The target is a DUF424 family protein from a Candidatus Woesearchaeota archaeon. Its site is a set of strands and adjoining loops that mixes hydrophobic, polar and charged side chains.

Target sequence: MILTKVHVVNGRKLVAICDEELIGKKFEENDLQLDLTGSFYKGEQVNEEELKKLLENAYVVNFAGKESVEFGIKNSFIKKENVLTVSGVPHAQAFVME

The binder is an antibody Fv with a heavy chain (HC) and a light chain (LC).

Starting sequences: VH: QVQLKESGPGLVAPSQSLSITCTVSGFRDVTSKDNWVRQPPGKGLEWLGMINVRGDTYYNSALKSRLSISKDNSKSQVFLKMNSLHTDDTARYYCARLIHFKITYWGQGTTLTVSS VL: DIQMTQSPASLSASVGETVTITCRASGNKPGFVAWYQQKQGKSPQLLVYYASNLEDGVPSRFSGSGSGTQYSLKINSLQPEDFGSYYCQHQSRYSSTFGGGTKLEIK

A model of the two together, with the target as the first chain:
């Protein structure tokens, strides 16, 4: 289950996507941290077709979790080499519009 | 809690090089970018450059030829090097951590005076 | 790099007044706009991010607005602790630019 949070930034969208089960958790490995405890990723469910359209019109998207990152790869928003992993949890950031 | 502290030489002669170290405590968020910003006495803030988690660097285009930013993750340190110093490089130098495209944490800054 | 033209450069106002500081971007390049407060002798502190979101702990008398090339910071009912310097910032993917700053002084 993927949650989607939209942040309006200069009339454009910063979209945060996170696997629902990861909300409220913090992951640490070596010197890296992925902190999902705040409101940045606390969004709501959106069907996948609507989500794809939302992301195509976003400025930047953050993907946290296996399901979220796989969605981003499948729909060509992110490449595998741009994924960072913290304690087995993947994260990626994509700039959709420049 | 993220804390940043700058340390540098204080006084350097013109034409020499500056090296300033930012020591950071706390974990590095996957979206973090560590920035260098300076402020000449009585003047505004000037962005110098930044380095991301992957080690990619970006610089103020006007100063790029003289700047180098690097890091040592094992020591939790970020470095600023500036070559060919002029007296107008006299300023307070800050390191600052950007997370999710906003600068959330600032160091206290360290003063550099460039004088003969 | 985007240039941020901040105005006014200095501003005198009395406690209780409402003031507005503006920034104009030289182009409509995608990015993130923030506002910082810097008190004499201290490091800057974040007030507003994403043009209009208040940082935690910042009093609600501060507000940010704008999009495209025009941005504003408004301070309602000025308090003695609000005097100091203010900076806007544009943060893109690859670069950052601060406005020239506004010194807010008590009248």
């Amino acid at each position: 289950m993927i949650l989607t949070k939209v942040h309006v930034v200069n009339g454009r969208k910063l979209v945060a996507i996170c696997d629902e089960e990861l909300i409220g958790k913090k992951f640490e490995e070596n010197d890296l941290q992925l902190d999902l405890t705040g409101s940045f990723y606390k969004g709501e469910q959106v069907n996948e077709e609507e989500l794809k359209k939302l992301l195509e019109n976003a400025y930047v998207v953050n993907f946290a979790g296996k399901e979220s990152v796989e969605f981003g790869i499948k729909n060509s928003f992110i490449k595998k080499e741009n994924v960072l992993t913290v304690s087995g949890v993947p994260h990626a950031q994509a700039f959709v519009m420049e | 809690q993220v804390q940043l502290k700058e340390s540098g030489p204080g006084l350097v002669a013109p034409s020499q090089s500056l090296s300033i170290t930012c020591t950071v405590s706390g974990f590095r968020d996957v979206t973090s970018k560590d920035n260098w910003v300076r402020q000449p006495p009585g003047k505004g803030l000037e962005w110098l450059g930044m380095i991301n988690v992957r080690g990619d660097t970006y610089y103020n285009s006007a100063l790029k030829s003289r700047l180098s930013i690097s890091k040592d993750n094992s020591k939790s340190q970020v470095f600023l090097k500036m070559n060919s110093l002029h007296t107008d490089d006299t300023a307070r130098y800050y390191c600052a951590r950007l997370i999710h495209f906003k600068i959330t944490y600032w160091g206290q800054g360290t003063t550099l005076t460039v004088s003969s | 790099d985007i240039q941020m033209t901040q105005s006014p450069a200095s501003l005198s106002a009395s406690v209780g007044e409402t003031v507005t500081i503006t920034c104009r971007a030289s182009g409509n390049k995608p990015g993130f706009v923030a506002w910082y407060q810097q008190k004499q002798g201290k490091s800057p502190q974040l007030l507003v991010y994403y043009a209009s979101n208040l940082e935690d702990g910042v009093p609600s008398r501060f507000s940010g607005s704008g999009s495209g090339t025009q941005y504003s910071l408004k301070i309602n009912s000025l308090q003695p602790e609000d005097f100091g310097s203010y900076y806007c910032q544009h943060q893109s993917r690859y670069s950052s630019t601060f406005g020239g700053g506004t010194k807010l002084e008590i009248k």

Structures and effects on binding are computed, not measured, and reflect how a structure prediction model judges each interface. Binder residues carry HC or LC; unprefixed residues belong to the target. Numbering is sequential along each chain, not an antibody scheme. Each mutant is built on and compared with the reference, the best design so far.

With HC Phe27Trp + HC Arg28Lys + HC Phe101Ala + LC Tyr50Leu, predicted affinity falls sharply. The two CDR-H1 swaps preserve their contacts with Glu28, Asp31 and Gln33. In CDR-H3, however, alanine gives up the ring's packing against Val60, Gln93 and Phe95, while leucine in CDR-L2 keeps Val9 but loses His7 and Leu14. Lost aromatic packing is the likely cost.

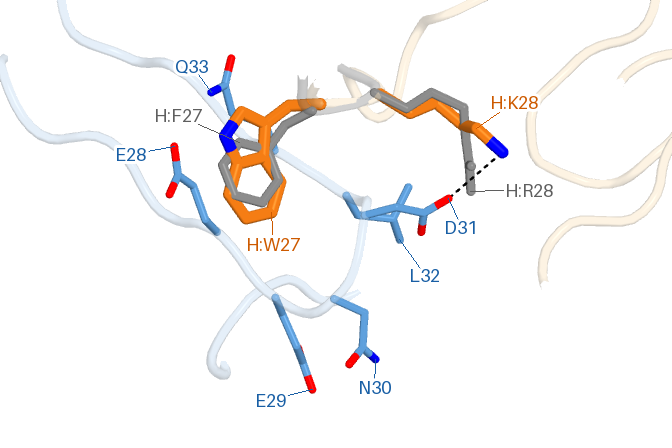
HC Phe27Trp + HC Arg28Lys near Glu28, Asp31 and Gln33, with old side chains gray, new ones orange and target residues blue. These views use one predicted model apiece and draw its polar contacts as dashes; the text follows the consensus of the predictions, so the two can differ.

Predicted binding is reduced for LC Phe32Met + LC Tyr50Ile. The CDR-L1 phenylalanine spans Val9, Leu14, Tyr59 and Val60, whereas methionine reaches only Tyr59. Isoleucine retains only Val9. Hydrophobic character alone seems a poor substitute for broad rings here.

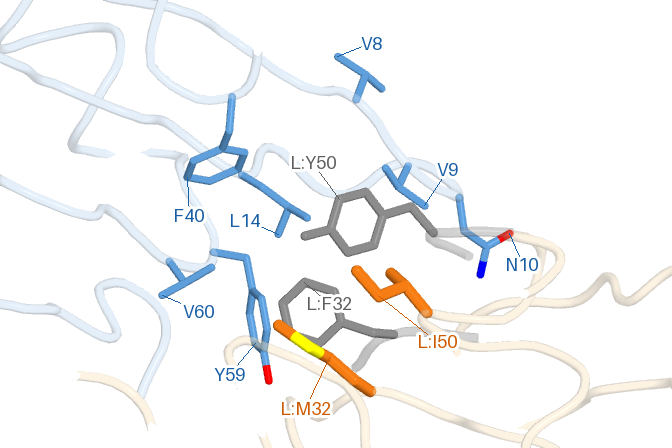
LC Phe32Met + LC Tyr50Ile with Val9, Leu14, Tyr59 and Val60.

The mutant HC Asp29Glu + LC Ser92Asn has higher predicted affinity and becomes the reference. The CDR-H1 aspartate only grazes Gln33 and Asp35. Glutamate, one carbon longer, packs against Leu34 and Asp35 and hydrogen-bonds to Gln33 and the Asp35 backbone, which may outweigh the repulsion between the two acids. In CDR-L3, asparagine merely brushes Tyr59, as serine does.

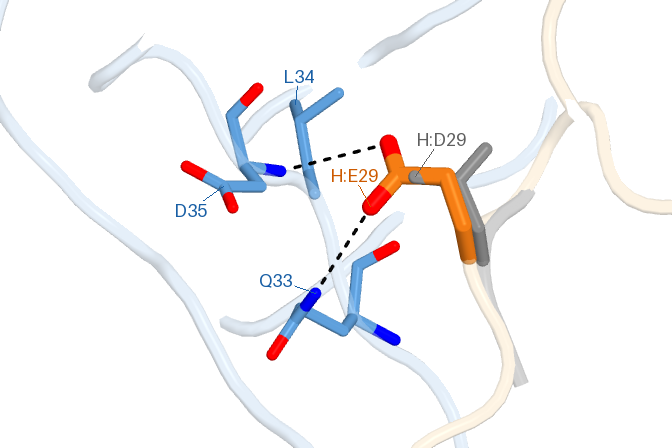
HC Asp29Glu beside Gln33, Leu34 and Asp35.

With HC His100Tyr + LC Pro30Phe, computed binding goes up, and both swaps are carried forward. The CDR-H3 histidine contacts Phe40 alone; tyrosine also packs against Tyr41 and Asn62 and hydrogen-bonds to Tyr41, a plausible match for a partly aromatic, partly polar patch. In CDR-L1, phenylalanine gains Val9 but loses Glu98 and a backbone hydrogen bond to Tyr59. Either swap could supply the gain.

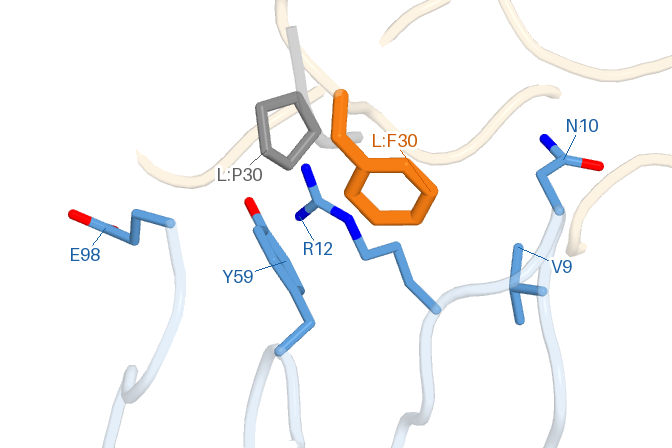
LC Pro30Phe among Val9, Arg12, Tyr59 and Glu98.

The predicted effect of HC Val30Gln + LC Phe32Ile is negative. The CDR-H1 valine rests against His91 and pairs its backbone with that of Gln33. Glutamine loses both interactions and meets Leu84 instead, while neighboring HC Glu29 loses packing, suggesting a displaced loop. Isoleucine also gives up the ring's contact with Tyr59.

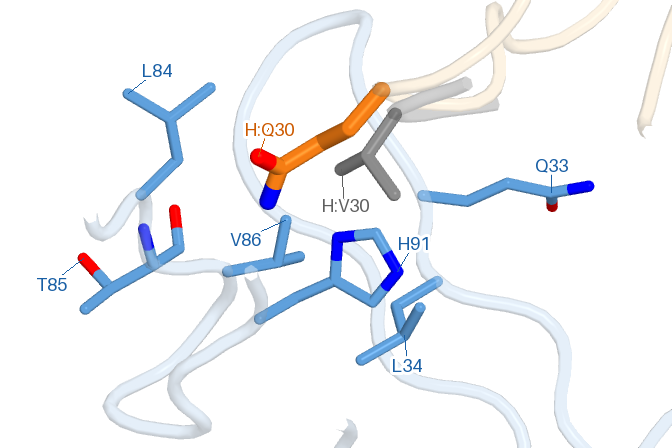
HC Val30Gln with Gln33, Leu84 and His91.

For HC Val30Ala + LC Tyr94Phe, predicted affinity is much lower. Alanine keeps the backbone bond to Gln33 but cannot reach His91, and CDR-H2 loses contact with Leu84. The CDR-L3 phenylalanine packs against Glu98, which tyrosine only skims. Valine's bulk may help seat the heavy chain, although the two swaps are not tested separately.

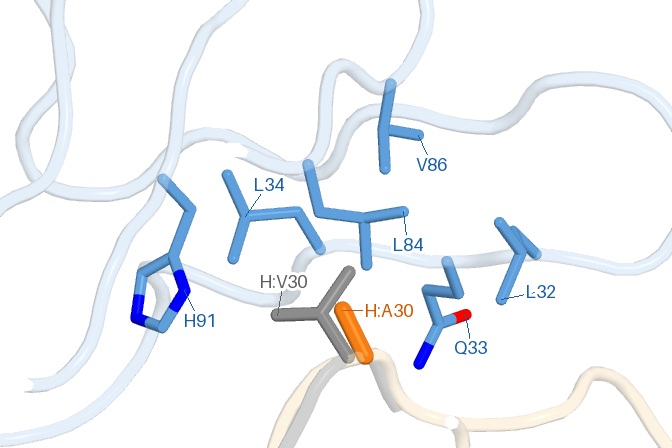
HC Val30Ala near Gln33, Leu34 and His91.

Predicted affinity rises with HC Arg28Lys + HC Val53Leu + HC Phe101Tyr + LC Phe30Pro, making this the reference and restoring the original proline. By this stage HC Phe101 contacts only Phe95; tyrosine instead packs against Leu14, Val60 and Asn62 and hydrogen-bonds to Asn62 and Gln93. A hydroxyl meeting two amides is a likely source of the gain. Lysine keeps the Asp31 salt bridge and the backbone bonds, while the CDR-H2 leucine makes only faint contact with Leu32 and Leu84, and proline gives up Val9.

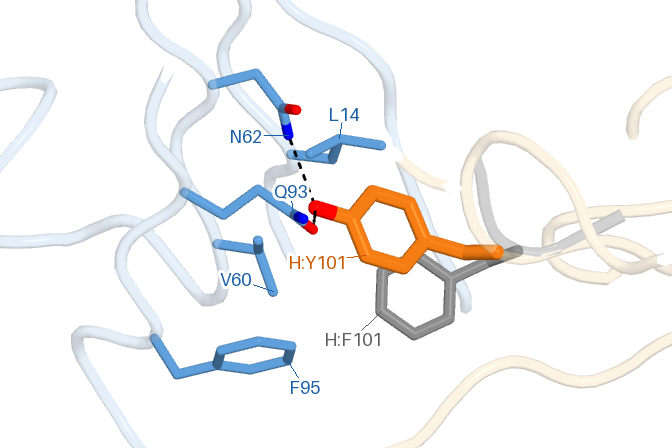
HC Phe101Tyr among Leu14, Val60, Asn62, Gln93 and Phe95.

With LC Tyr50Phe + LC Asn53Asp, computed binding goes down. Without its hydroxyl, the ring keeps Val9 and Leu14 but loses His7. Aspartate adds a charge to CDR-L2 and drops asparagine's slight contact with Val8. Either the shorter reach or the new charge could be responsible.

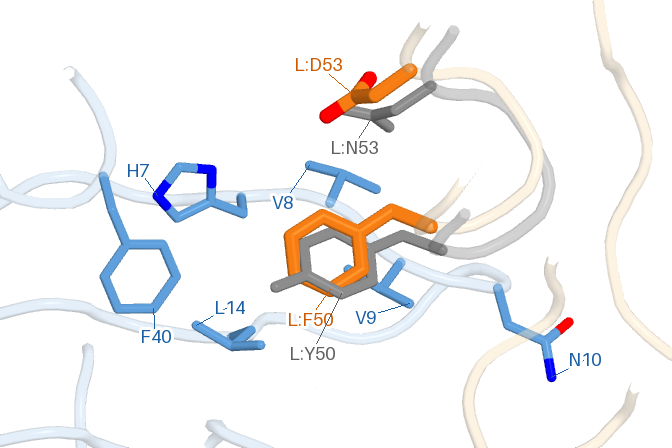
LC Tyr50Phe + LC Asn53Asp beside His7, Val8, Val9 and Leu14.

HC Tyr100Pro + HC Tyr101Phe has a strongly negative predicted effect. The mutant cannot be placed reliably on the target, so its contacts offer no explanation. Chemically, the swaps remove both tyrosines that hydrogen-bond to Tyr41, Asn62 and Gln93, and proline may distort CDR-H3.

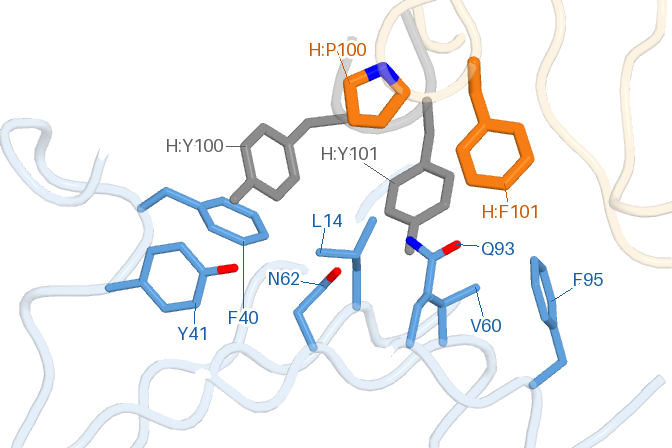
HC Tyr100Pro + HC Tyr101Phe with Phe40, Tyr41, Asn62 and Gln93.

For HC Phe27Arg + LC Tyr50Leu, predicted binding is reduced. Arginine keeps phenylalanine's partners and adds a salt bridge to Glu28 and a hydrogen bond to the Asn30 backbone. Leucine again loses His7 and Leu14, which may cost more than these polar contacts return.

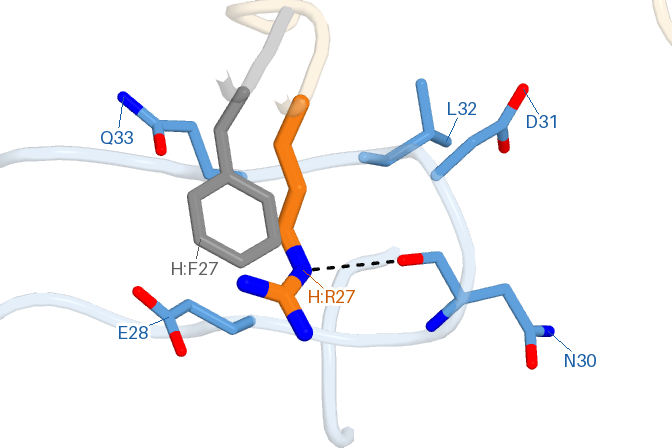
HC Phe27Arg near Glu28, Asn30 and Asp31.

Predicted affinity falls steeply with HC Leu53Asn + LC Gly31Tyr + LC Ala51Asp + LC Arg93Ile. Replacing the small glycine and alanine removes both of their backbone hydrogen bonds to Asn10, perhaps because larger side chains prevent a close approach. Isoleucine in CDR-L3 keeps Phe95 but cannot form arginine's salt bridge with Glu98. The heavy-chain position makes little contact before or after.

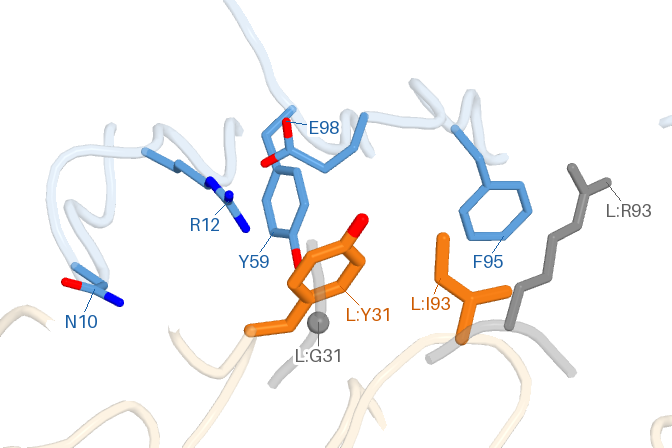
LC Gly31Tyr + LC Arg93Ile with Asn10, Arg12, Phe95 and Glu98.

The mutant HC Lys28Arg + HC Thr31Asn + HC Tyr100His + HC Tyr101Phe has lower predicted affinity. Returning CDR-H3 to its starting residues removes the hydrogen bonds to Tyr41, Asn62 and Gln93, and arginine here lacks the Asp31 salt bridge. A new hydrogen bond from asparagine to His91 apparently does not compensate.

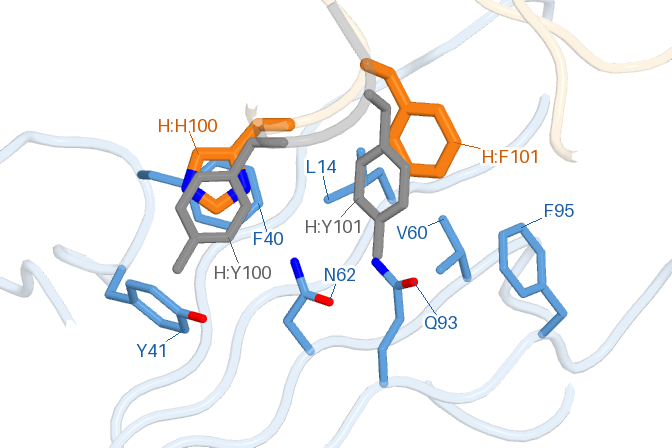
HC Tyr100His + HC Tyr101Phe among Phe40, Tyr41, Asn62 and Gln93.

With HC Tyr101Thr + LC Pro30Arg, predicted binding is greatly reduced. Threonine only grazes Gln93, abandoning tyrosine's packing and hydrogen bonds. Arginine reaches Met97 and Glu98 but brings a positive charge close to Arg12, where proline is neutral. Both changes may contribute.

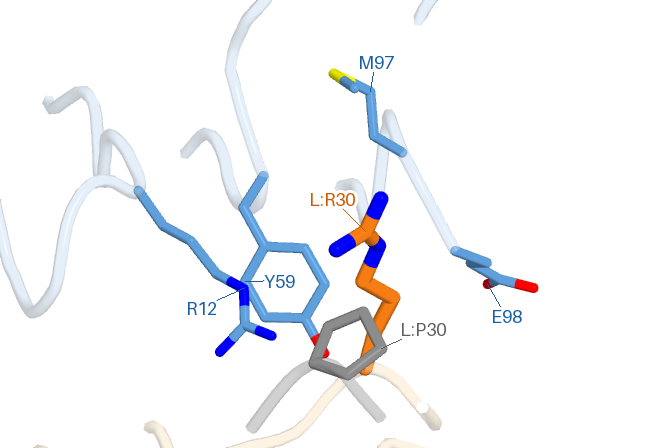
LC Pro30Arg beside Arg12, Tyr59, Met97 and Glu98.

Predicted binding is essentially unchanged by LC Lys29Gln + LC Tyr50Trp + LC Ala51Thr + LC Tyr94His, so the reference stays. Tryptophan retains His7, Val9 and Leu14 and adds Phe40, while threonine loses alanine's backbone bond to Asn10. The other two positions make little or no contact. A gain and a loss may cancel, or each may be small.

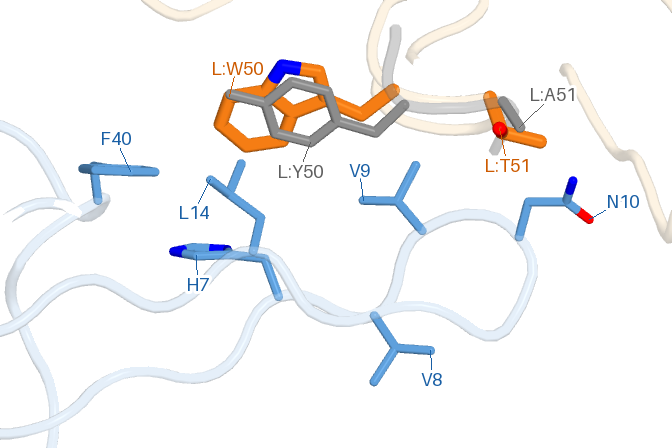
LC Tyr50Trp + LC Ala51Thr with His7, Val9, Asn10, Leu14 and Phe40.

For HC Tyr101Gly + LC Pro30Arg, computed binding goes down. Glycine keeps none of tyrosine's contacts, and arginine again lies near Arg12. The drop is smaller than with threonine and the same arginine, a difference the contacts do not clearly explain.

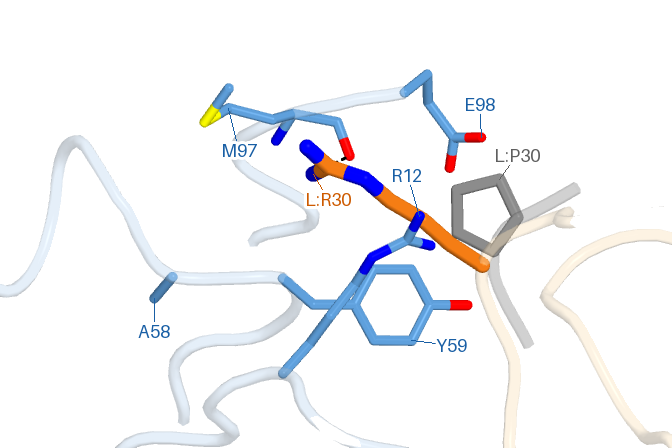
LC Pro30Arg near Arg12, Ala58, Tyr59, Met97 and Glu98.

The best design overall carries HC Arg28Lys + HC Asp29Glu + HC Val53Leu + HC His100Tyr + HC Phe101Tyr + LC Ser92Asn. Its predicted affinity is far higher than that of the starting design, and its interface is modelled with confidence.

Final sequences: VH: QVQLKESGPGLVAPSQSLSITCTVSGFKEVTSKDNWVRQPPGKGLEWLGMINLRGDTYYNSALKSRLSISKDNSKSQVFLKMNSLHTDDTARYYCARLIYYKITYWGQGTTLTVSS VL: DIQMTQSPASLSASVGETVTITCRASGNKPGFVAWYQQKQGKSPQLLVYYASNLEDGVPSRFSGSGSGTQYSLKINSLQPEDFGSYYCQHQNRYSSTFGGGTKLEIK

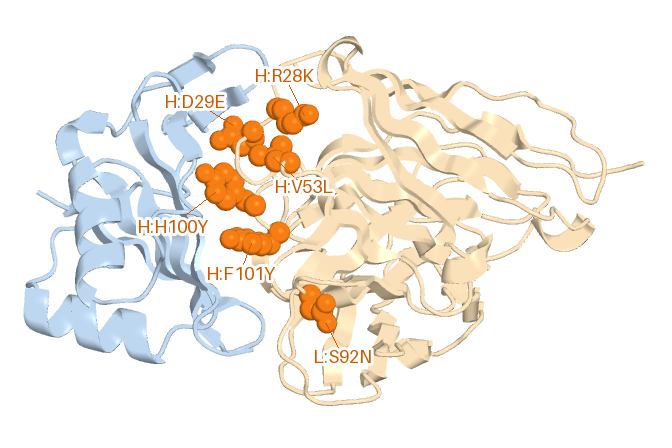
The whole final complex, with the target pale blue, the binder pale orange and side chains that differ from the start as orange spheres.

Against this target, the predictions favor a CDR-H1 that pairs its backbone with Asp31 and Gln33. It is supported by a positive side chain at HC 28 for Asp31, glutamate at HC 29 to reach the Asp35 backbone, and valine at HC 30 against His91. In CDR-H3 they favor tyrosines at HC 100 and HC 101, combining ring packing with hydrogen bonds to Tyr41, Asn62 and Gln93.

On the light chain, they favor phenylalanine at LC 32, tyrosine or tryptophan at LC 50 to span His7, Val9 and Leu14, small residues at LC 31 and LC 51 beside Asn10, and arginine at LC 93 for Glu98. They argue against shrinking these aromatic side chains in either chain, placing proline at HC 100, crowding Asn10 or putting a positive charge beside Arg12. Because every mutant combines swaps, each preference at a single position remains an inference.